The starting design is an antibody Fv that lies across the N-terminal strand and neighbouring helices of Rpo4, a DNA-directed RNA polymerase subunit from a Candidatus Woesearchaeota archaeon. Nothing here is measured: the structures and all effects on binding come from a structure prediction model.

Target sequence: MKPKIISEEPMTLVEVKEYLKRLKEKNIELGFRAAKTEEYLNQVPVLDKKTAIELKEKLESLKITRLKPAMIVKIVDLVPKTLDDLKAVLQGFQSSVSTEDMKKILSVINDVVKE

Starting design, numbered sequentially along each chain: VH: QVQLVQSGAEVKKPGSSVKVSCKASGGEDLLYTYGWVRQAPGQGLEWVGSVDELLDTANYARKFQGRVTITADKSSNIAYMELTSLRFEDTAVYYCARYTFELDIQSLSLVVDEDDVWGQGTTVTVSS VL: QSALTQPPSASGSPGQSVTISCTGTYNDIGSYNSISWYQQHAGKVPKLMIFEVSFRLSGVPDRFSGSKSGNTASLTVSGLQAEDEADYYCSSFTLLPFTMVFGGGTKLTVL

Predicted starting complex, target first:
């Protein structure tokens, strides 16, 4: 019987990459789906670990009520640099973020991720 | 099967330091977070801090920032909590707990299961 | 302050219902942080009862239920029994990074 899950949090692609790397460092064999995910992530451009962690932390520290965890994950994965790009990334979420808050988000992104 | 065994009771003077260890035995196939929670006599539970193996980071409650260091030795499965500049108010039972991290590959989510494991506690007494 | 506020005590007669509140900020309770409840009998190690606001661990009786509204989480103990007399702590935590905070605790007395 597998245990019941007591907590769940969405991961950035950088965090997924790190998880898989740590399992391999502990000599834990990856299952088929995990191995395919690792193969995919090695081909996708993602932020370096330090930058991804800093960006996520700073976005969380804005304390924007309507900015959900899954939205922050999407921002860290896609790094939208303009208002139009940010709107596109946040499209489809049930939480509307004001234009004023989007400008705060963009300021953090452009400060942490320098071209 | 995993068990957490903590180091023995300590009697310390004010201004000194204490380092409590927490050794996991059995069950070693995943990533873990080690947390430290204390309880002063007749008082409630208080989170001290944690260290996680995924991000290699430690996080501390604001009250302990600057006085606590929490580490984990990945090769030996021992976590440590060191508290410096001890005060009489630091007299408490210090518990370690370990949480198991798993990736849910379909949702790309980190999950923790209900099998949290607590150590037996380590009594730290600060007395002059 | 990130501390969660609980009433220091609560009481009820056998068979009644008691609700224990846990109030924090948006970042502690109103957000998507995991909310848990622990039970601690005198002289015992704390025991996780409720996680993710409302989910009971295996072996926890149905009379324990959790909920959340705004920045307040609640633990309700219905059909109160003598064995429910204990201290109850709420907690709020995240996984990435792992952070946690406890409430001050509520001593539940069964009259």
């Amino acid at each position: 019987m597998k245990p019941k899950i007591i907590s769940e949090e969405p991961m950035t692609l950088v965090e997924v990459k790190e998880y898989l790397k740590r399992l391999k460092e502990k000599n834990i064999e990856l299952g088929f789906r995990a191995a395919k995910t690792e193969e995919y992530l090695n081909q996708v451009p993602v932020l370096d670990k330090k930058t991804a962690i800093e960006l996520k932390e700073k976005l969380e520290s804005l304390k924007i009520t309507r900015l959900k965890p899954a939205m922050i994950v999407k921002i860290v994965d896609l790094v939208p640099k303009t208002l139009d790009d940010l709107k596109a990334v946040l499209q489809g979420f049930q939480s509307s973020v004001s234009t004023e808050d989007m400008k705060k988000i963009l300021s953090v992104i452009n400060d942490v991720v320098k071209e | 099967q995993v068990q957490l065994v903590q180091s023995g009771a300590e009697v310390k003077k004010p201004g000194s330091s204490v380092k409590v260890s927490c050794k996991a035995s059995g069950g070693e196939d995943l990533l873990y977070t080690y947390g430290w929670v204390r309880q002063a006599p007749g008082q409630g539970l208080e989170w001290v801090g944690s260290v996680d193996e995924l991000l290699d980071t430690a996080n501390y409650a604001r009250k302990f920032q600057g006085r606590v260091t929490i580490t984990a030795d990945k090769s030996s499965n021992i976590a440590y909590m060191e508290l410096t500049s001890l005060r009489f108010e630091d007299t408490a039972v210090y518990y370690c707990a370990r949480y198991t991290f798993e990736l849910d590959i379909q949702s790309l989510s980190l999950v923790v299961d209900e099998d949290d494991v607590w150590g037996q506690g380590t009594t730290v007494t600060v007395s002059s | 302050q990130s501390a969660l506020t609980q009433p220091p005590s609560a009481s009820g007669s056998p068979g009644q219902s008691v609700t224990i509140s846990c109030t924090g900020t948006y970042n502690d309770i109103g957000s998507y942080n995991s909310i848990s409840w622990y039970q601690q009998h005198a002289g015992k190690v704390p025991k996780l009862m409720i996680f993710e606001v409302s989910f009971r661990l295996s072996g926890v009786p149905d009379r324990f239920s959790g909920s959340k509204s705004g920045n307040t989480a609640s633990l309700t103990v219905s059909g109160l029994q003598a064995e429910d007399e204990a201290d109850y702590y709420c907690s709020s935590f995240t996984l990435l990074p792992f952070t946690m905070v406890f409430g001050g605790g509520t001593k539940l007395t069964v009259l």

In CDR-H3, heavy Leu108, Leu110, Val112 and Glu114 pair backbone to backbone with the target stretch from Lys4 to Met11. Heavy Leu103 and Ile105 rest against the target's helices, while CDR-H1 and CDR-H2 meet its Tyr19, Arg22 and Lys26. The light chain flanks target Ser7 and Glu9 and reaches across to Pro69. Each mutant is compared with the baseline, the best design up to that point.

The first mutant, heavy p.Leu54Glu, replaces a CDR-H2 leucine lying against target Glu18 and Tyr19. It is predicted to bind far worse and is discarded. The model cannot place it reliably, probably because the change removes nonpolar cover from Tyr19 and brings a carboxylate close to Glu18.

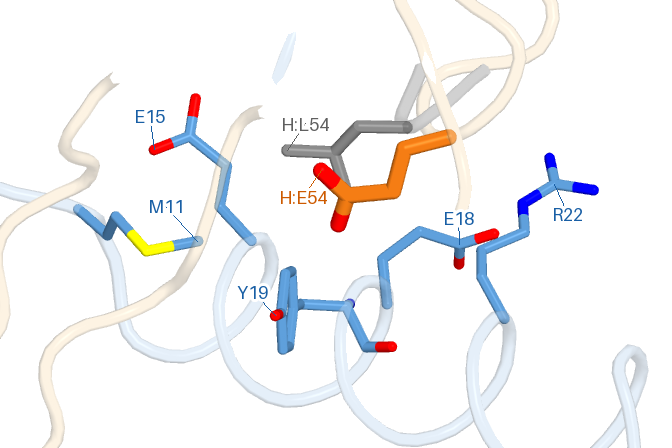
Heavy p.Leu54Glu overlaid on the baseline pose near target Glu18, Tyr19 and Arg22, with the old side chain gray, the new one orange and target residues blue. The close-ups each come from a single predicted structure, whose polar contacts are dashed; a bond that most other predictions lack is treated as absent in the text.

Heavy p.Asp113Val alters a CDR-H3 residue that leans on target Pro3. Predicted binding is about the same, and the baseline stands. Valine keeps the Pro3 contact and heavy Glu114 gains one with target Ile6, so the aspartate's charge appears dispensable.

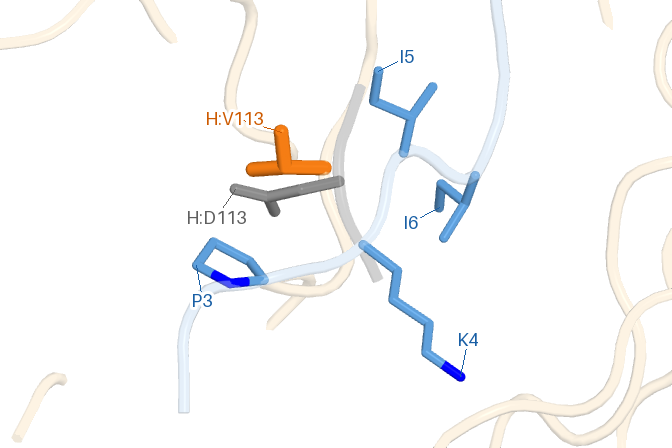
Heavy p.Asp113Val beside target Pro3 to Ile6.

Heavy Leu103 sits against target Val16 and Tyr19, with a backbone hydrogen bond to the latter. The change p.Leu103Ile is predicted to impair binding and is not kept. No dependable pose emerges. Isoleucine is just as hydrophobic, so its branching next to the backbone may be what suits this site poorly.

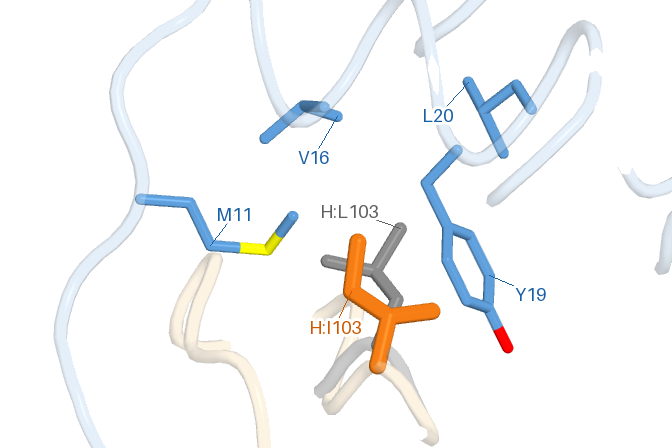
Heavy p.Leu103Ile among target Met11, Val16, Tyr19 and Leu20.

Heavy p.Leu103Phe puts an aromatic ring in the same place by Val16 and Tyr19. By the model, this mutant is about as likely to bind as the baseline, which retains leucine. The ring contacts target Met11, Val16 and Leu20 but gives up Tyr19, and heavy Leu31 shifts toward target Ile28. The site seems to accept extra bulk when, as in leucine, the branch lies farther from the backbone.

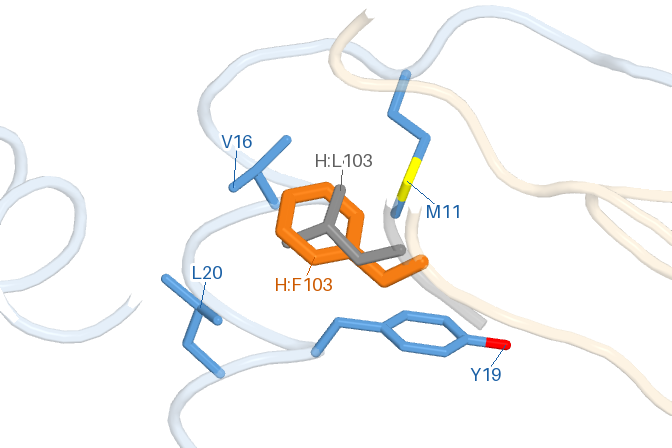
Heavy p.Leu103Phe with target Met11, Val16, Tyr19 and Leu20.

The next mutant combines heavy p.Glu102Met and p.Asp113Val with light p.Leu96Asp. Heavy Glu102 grazes target Tyr19, Asp113 touches Pro3, and light Leu96 lies on target Glu9, bonding to it through its backbone. The combination is far less likely to bind, by the model, and is dropped. Its placement is uncertain. Since p.Asp113Val is neutral alone, suspicion falls on the others: an aspartate beside Glu9 could be repelled, though the methionine cannot be cleared.

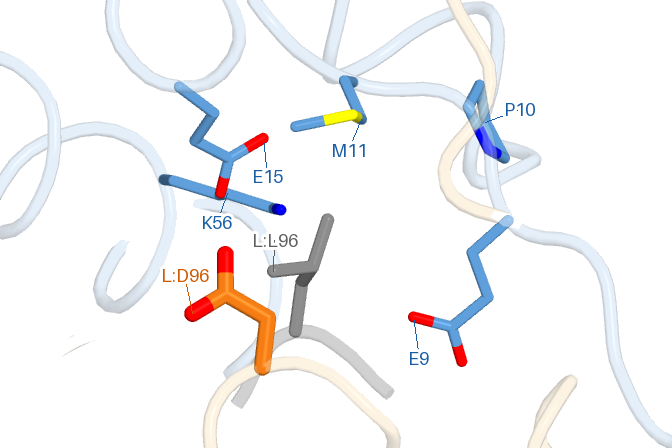
Light p.Leu96Asp near target Glu9, Met11 and Glu15.

Heavy p.Leu108Glu, p.Ser109Pro and p.Val112Arg together alter the paired stretch of CDR-H3. Leu108 pairs with target Met11 and touches Val16, Ser109 hydrogen bonds to Glu8, and Val112 pairs with Ile6 and Ser7. Binding is predicted to be far worse, so none is retained. The model settles on no convincing pose. A charge against Val16 or a proline distorting the strand could be responsible, but the effects are not separated.

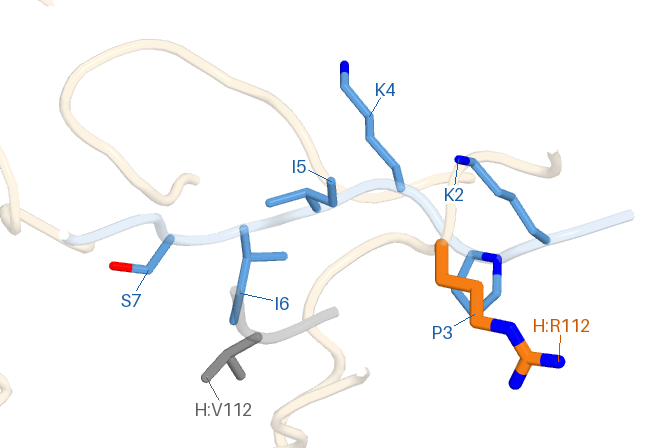
Heavy p.Val112Arg overlaid on the baseline pose, along target Lys2 to Ser7.

In CDR-L1, light p.Ser31Leu enlarges a residue with no stable target contact. The mutant is predicted to bind far better and becomes the baseline. Leucine reaches target Glu60 and Pro69, and probably helps by covering the proline ring and the glutamate's aliphatic stem. Elsewhere, heavy Leu31 moves from target Tyr19 and Arg22 to Lys26 and Ile28.

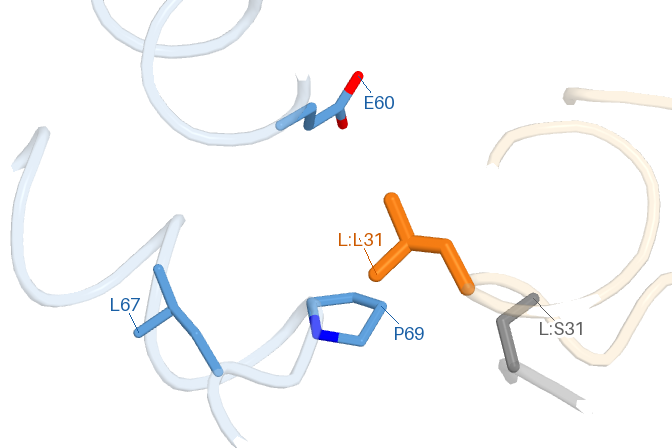
Light p.Ser31Leu beside target Glu60, Leu67 and Pro69.

Heavy p.Leu110Gly and p.Val112Arg are next combined with light p.Asn27Thr. Leu110 pairs with target Glu9 and covers Met11 and Tyr19, Val112 runs along Ile6 and Ser7, and light Asn27 only brushes Glu60. The set is predicted to impair binding severely and is rejected. No reliable pose is found. Glycine would strip away hydrophobic packing and loosen the strand, making it a plausible but unproven cause.

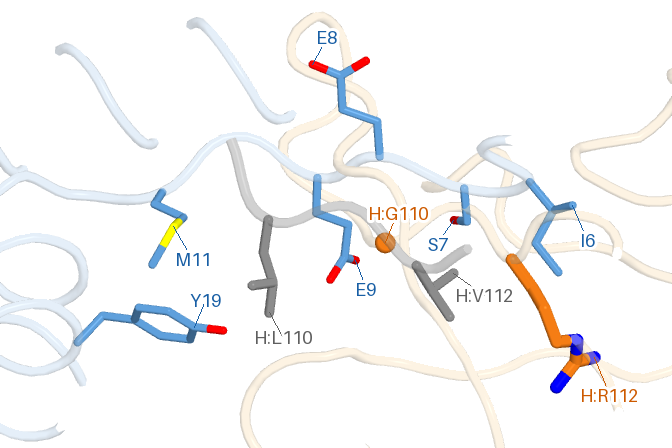
Heavy p.Leu110Gly and p.Val112Arg overlaid on the baseline pose, with target Ile6 to Glu9, Met11 and Tyr19.

Light p.Thr94Arg changes a CDR-L3 threonine that scarcely reaches target Glu9. It is predicted to improve binding and is carried forward. The arginine lies along Glu9 and forms salt bridges with both Glu9 and Glu60. Their attraction apparently outweighs any repulsion from nearby target Lys56.

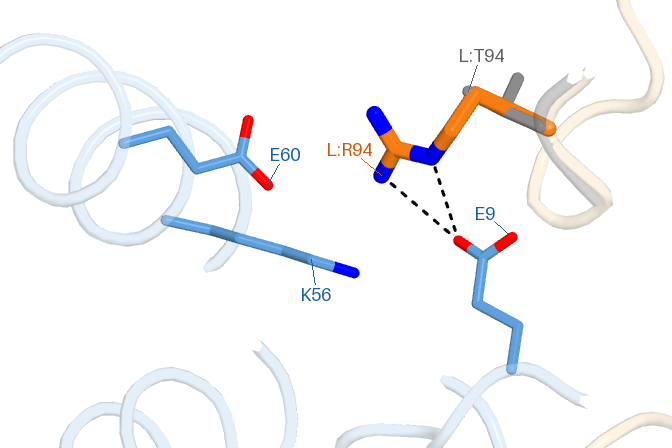
Light p.Thr94Arg with target Glu9, Lys56 and Glu60.

Heavy p.Val112Arg is now tested alone, at the residue whose backbone pairs with target Ile6 and Ser7. The model finds binding essentially unaltered, and valine stays. Arginine preserves the pairing and packs against both residues, although light Ser34 loses its hydrogen bond to Ser7. The backbone seems to do the work here, which suggests that this change does not by itself account for the earlier losses.

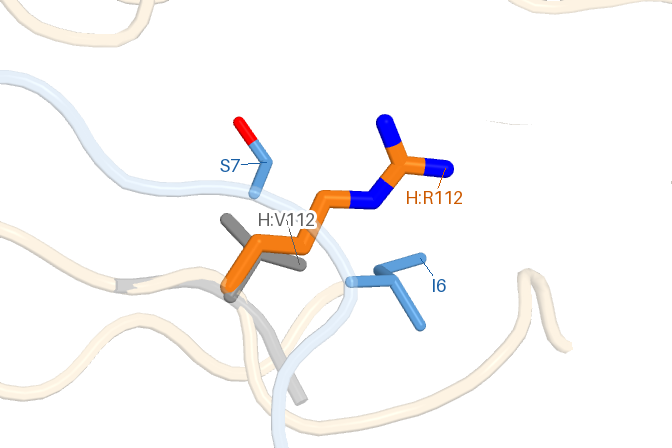
Heavy p.Val112Arg beside target Ile6 and Ser7.

Another mutant joins heavy p.Val111Leu, p.Val112Arg and p.Asp113Val. Val111 rests on target Ile5 and Glu8, Val112 pairs with Ile6 and Ser7, and Asp113 now only skims Lys4 to Ile6. This mutant is more likely to bind, by the model, and all three changes enter the baseline. Leu111 keeps the same partners, Arg112 adds packing on Ile6, and Val113 meets Pro3. The latter two changes are neutral singly on earlier baselines, so the gain may reflect a closer fit by leucine or the combination as a whole.

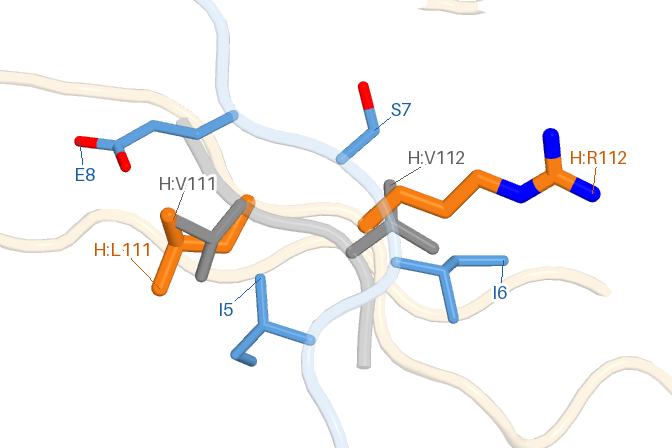
Heavy p.Val111Leu and p.Val112Arg along target Ile5 to Glu8.

Heavy p.Ile105Leu is tried with light p.Leu31Arg and p.Thr99Lys. Ile105 nestles against target Arg33, Ala34 and Thr37, light Leu31 covers Glu60 and Pro69, and Thr99 has no persistent contact. Predicted binding is worse, and the baseline holds. Leu105 keeps its neighbours and Lys99 hardly reaches target Glu57, while Arg31 trades its packing for hydrogen bonds to the backbone of Glu60 and Leu67. Uncovering Pro69 would fit the earlier benefit of leucine, though this change is not isolated.

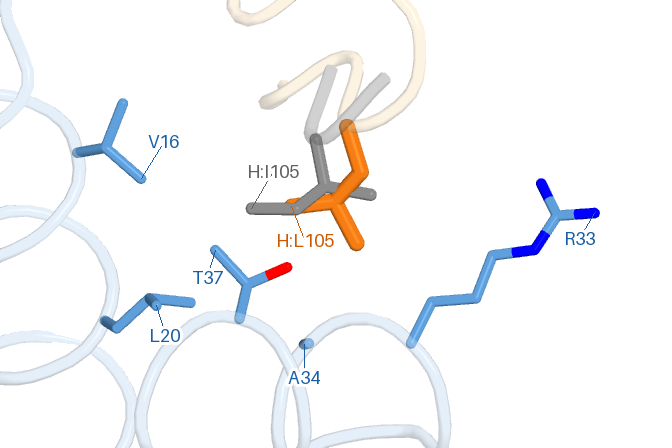
Heavy p.Ile105Leu near target Arg33, Ala34 and Thr37.

Heavy p.Asp116Val affects a CDR-H3 residue in marginal contact with target Ile6. The mutant is less likely to bind, by the model, and is set aside. Valine makes no lasting contact with the target. So small a difference does not explain the result; the aspartate may instead support the loop's shape.

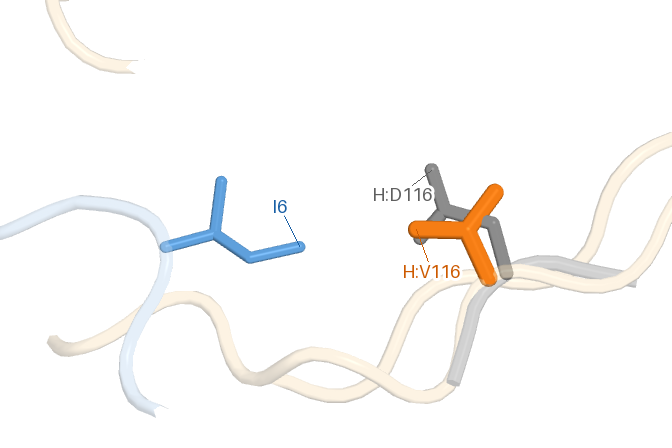
Heavy p.Asp116Val near target Ile6.

Heavy p.Glu114Asp shortens a residue that pairs with target Lys4 and lies against Lys4 and Ile6. It leaves predicted binding much as it is and is not adopted. The backbone pairing survives while the side-chain packing disappears, and light Leu48 picks up Ile6. Again, the main chain appears to matter most.

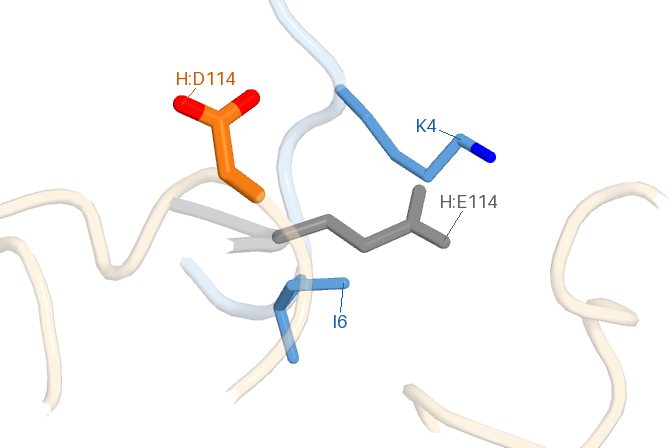
Heavy p.Glu114Asp with target Lys4 and Ile6.

Heavy p.Ser109Leu and p.Arg112Lys are combined with light p.Leu96Tyr. Ser109 hydrogen bonds to target Glu8, Arg112 pairs with Ile6 and Ser7, and light Leu96 now touches Glu9, Met11 and Glu15. The mutant is predicted to bind about equally well, so the baseline is unchanged. Leu109 packs against Glu8 and Pro10 without the hydrogen bond, Lys112 maintains the pairing, and Tyr96 leaves Glu9, reaching Tyr19 and hydrogen bonding to Glu18. Meanwhile heavy Leu103 loses target Met11 and Leu20, so gains and losses may cancel.

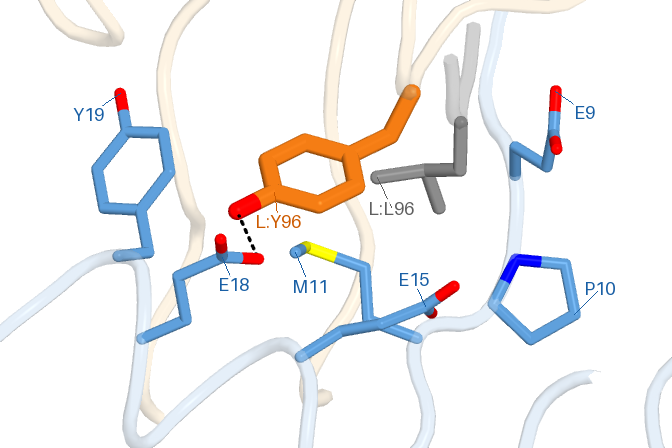
Light p.Leu96Tyr near target Met11, Glu15, Glu18 and Tyr19.

Light p.Arg94Gly removes the side chain bridging target Glu9 and Glu60. This is predicted to impair binding, and arginine is kept. Glycine makes only glancing contact with Glu9. Like the comparison with threonine, this points to the salt bridges as the arginine's contribution.

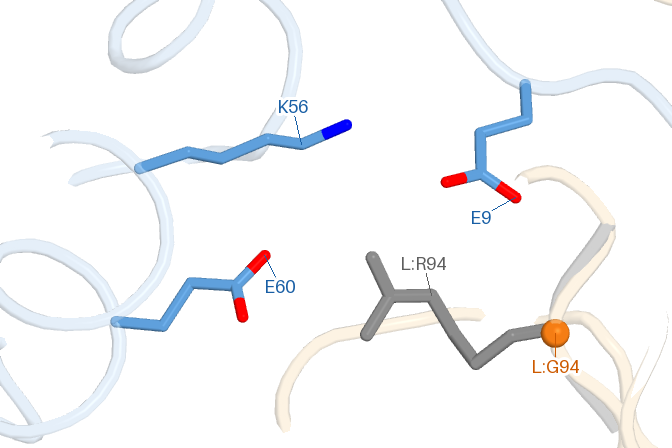
Light p.Arg94Gly with target Glu9, Lys56 and Glu60.

The best design overall carries light p.Ser31Leu and p.Thr94Arg with heavy p.Val111Leu, p.Val112Arg and p.Asp113Val. It is predicted to bind far better than the starting design, and its interface is modelled with confidence.

Final design: VH: QVQLVQSGAEVKKPGSSVKVSCKASGGEDLLYTYGWVRQAPGQGLEWVGSVDELLDTANYARKFQGRVTITADKSSNIAYMELTSLRFEDTAVYYCARYTFELDIQSLSLLRVEDDVWGQGTTVTVSS VL: QSALTQPPSASGSPGQSVTISCTGTYNDIGLYNSISWYQQHAGKVPKLMIFEVSFRLSGVPDRFSGSKSGNTASLTVSGLQAEDEADYYCSSFRLLPFTMVFGGGTKLTVL

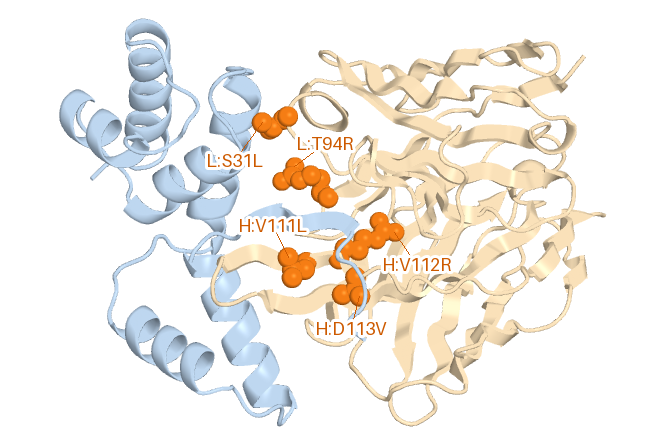
The final complex, with the target pale blue, the binder pale orange and side chains that differ from the start as orange spheres.

Against this target, the predictions favor a CDR-H3 strand paired with Lys4 to Met11, with nonpolar side chains at heavy 108, 110 and 111 and some freedom at 112 to 114. Around target Tyr19 they favor leucine at heavy 54 and leucine or phenylalanine at heavy 103. The clearest individual gains come from the light chain: leucine at 31 over target Pro69 and Glu60, and arginine at 94 between Glu9 and Glu60. They disfavor glutamate at heavy 54, isoleucine at heavy 103, valine in place of heavy Asp116, and removal of the light 94 side chain. On weaker evidence, from combined changes only, they also argue against acidic residues at heavy 108 or light 96, proline at heavy 109, glycine at heavy 110 and arginine at light 31.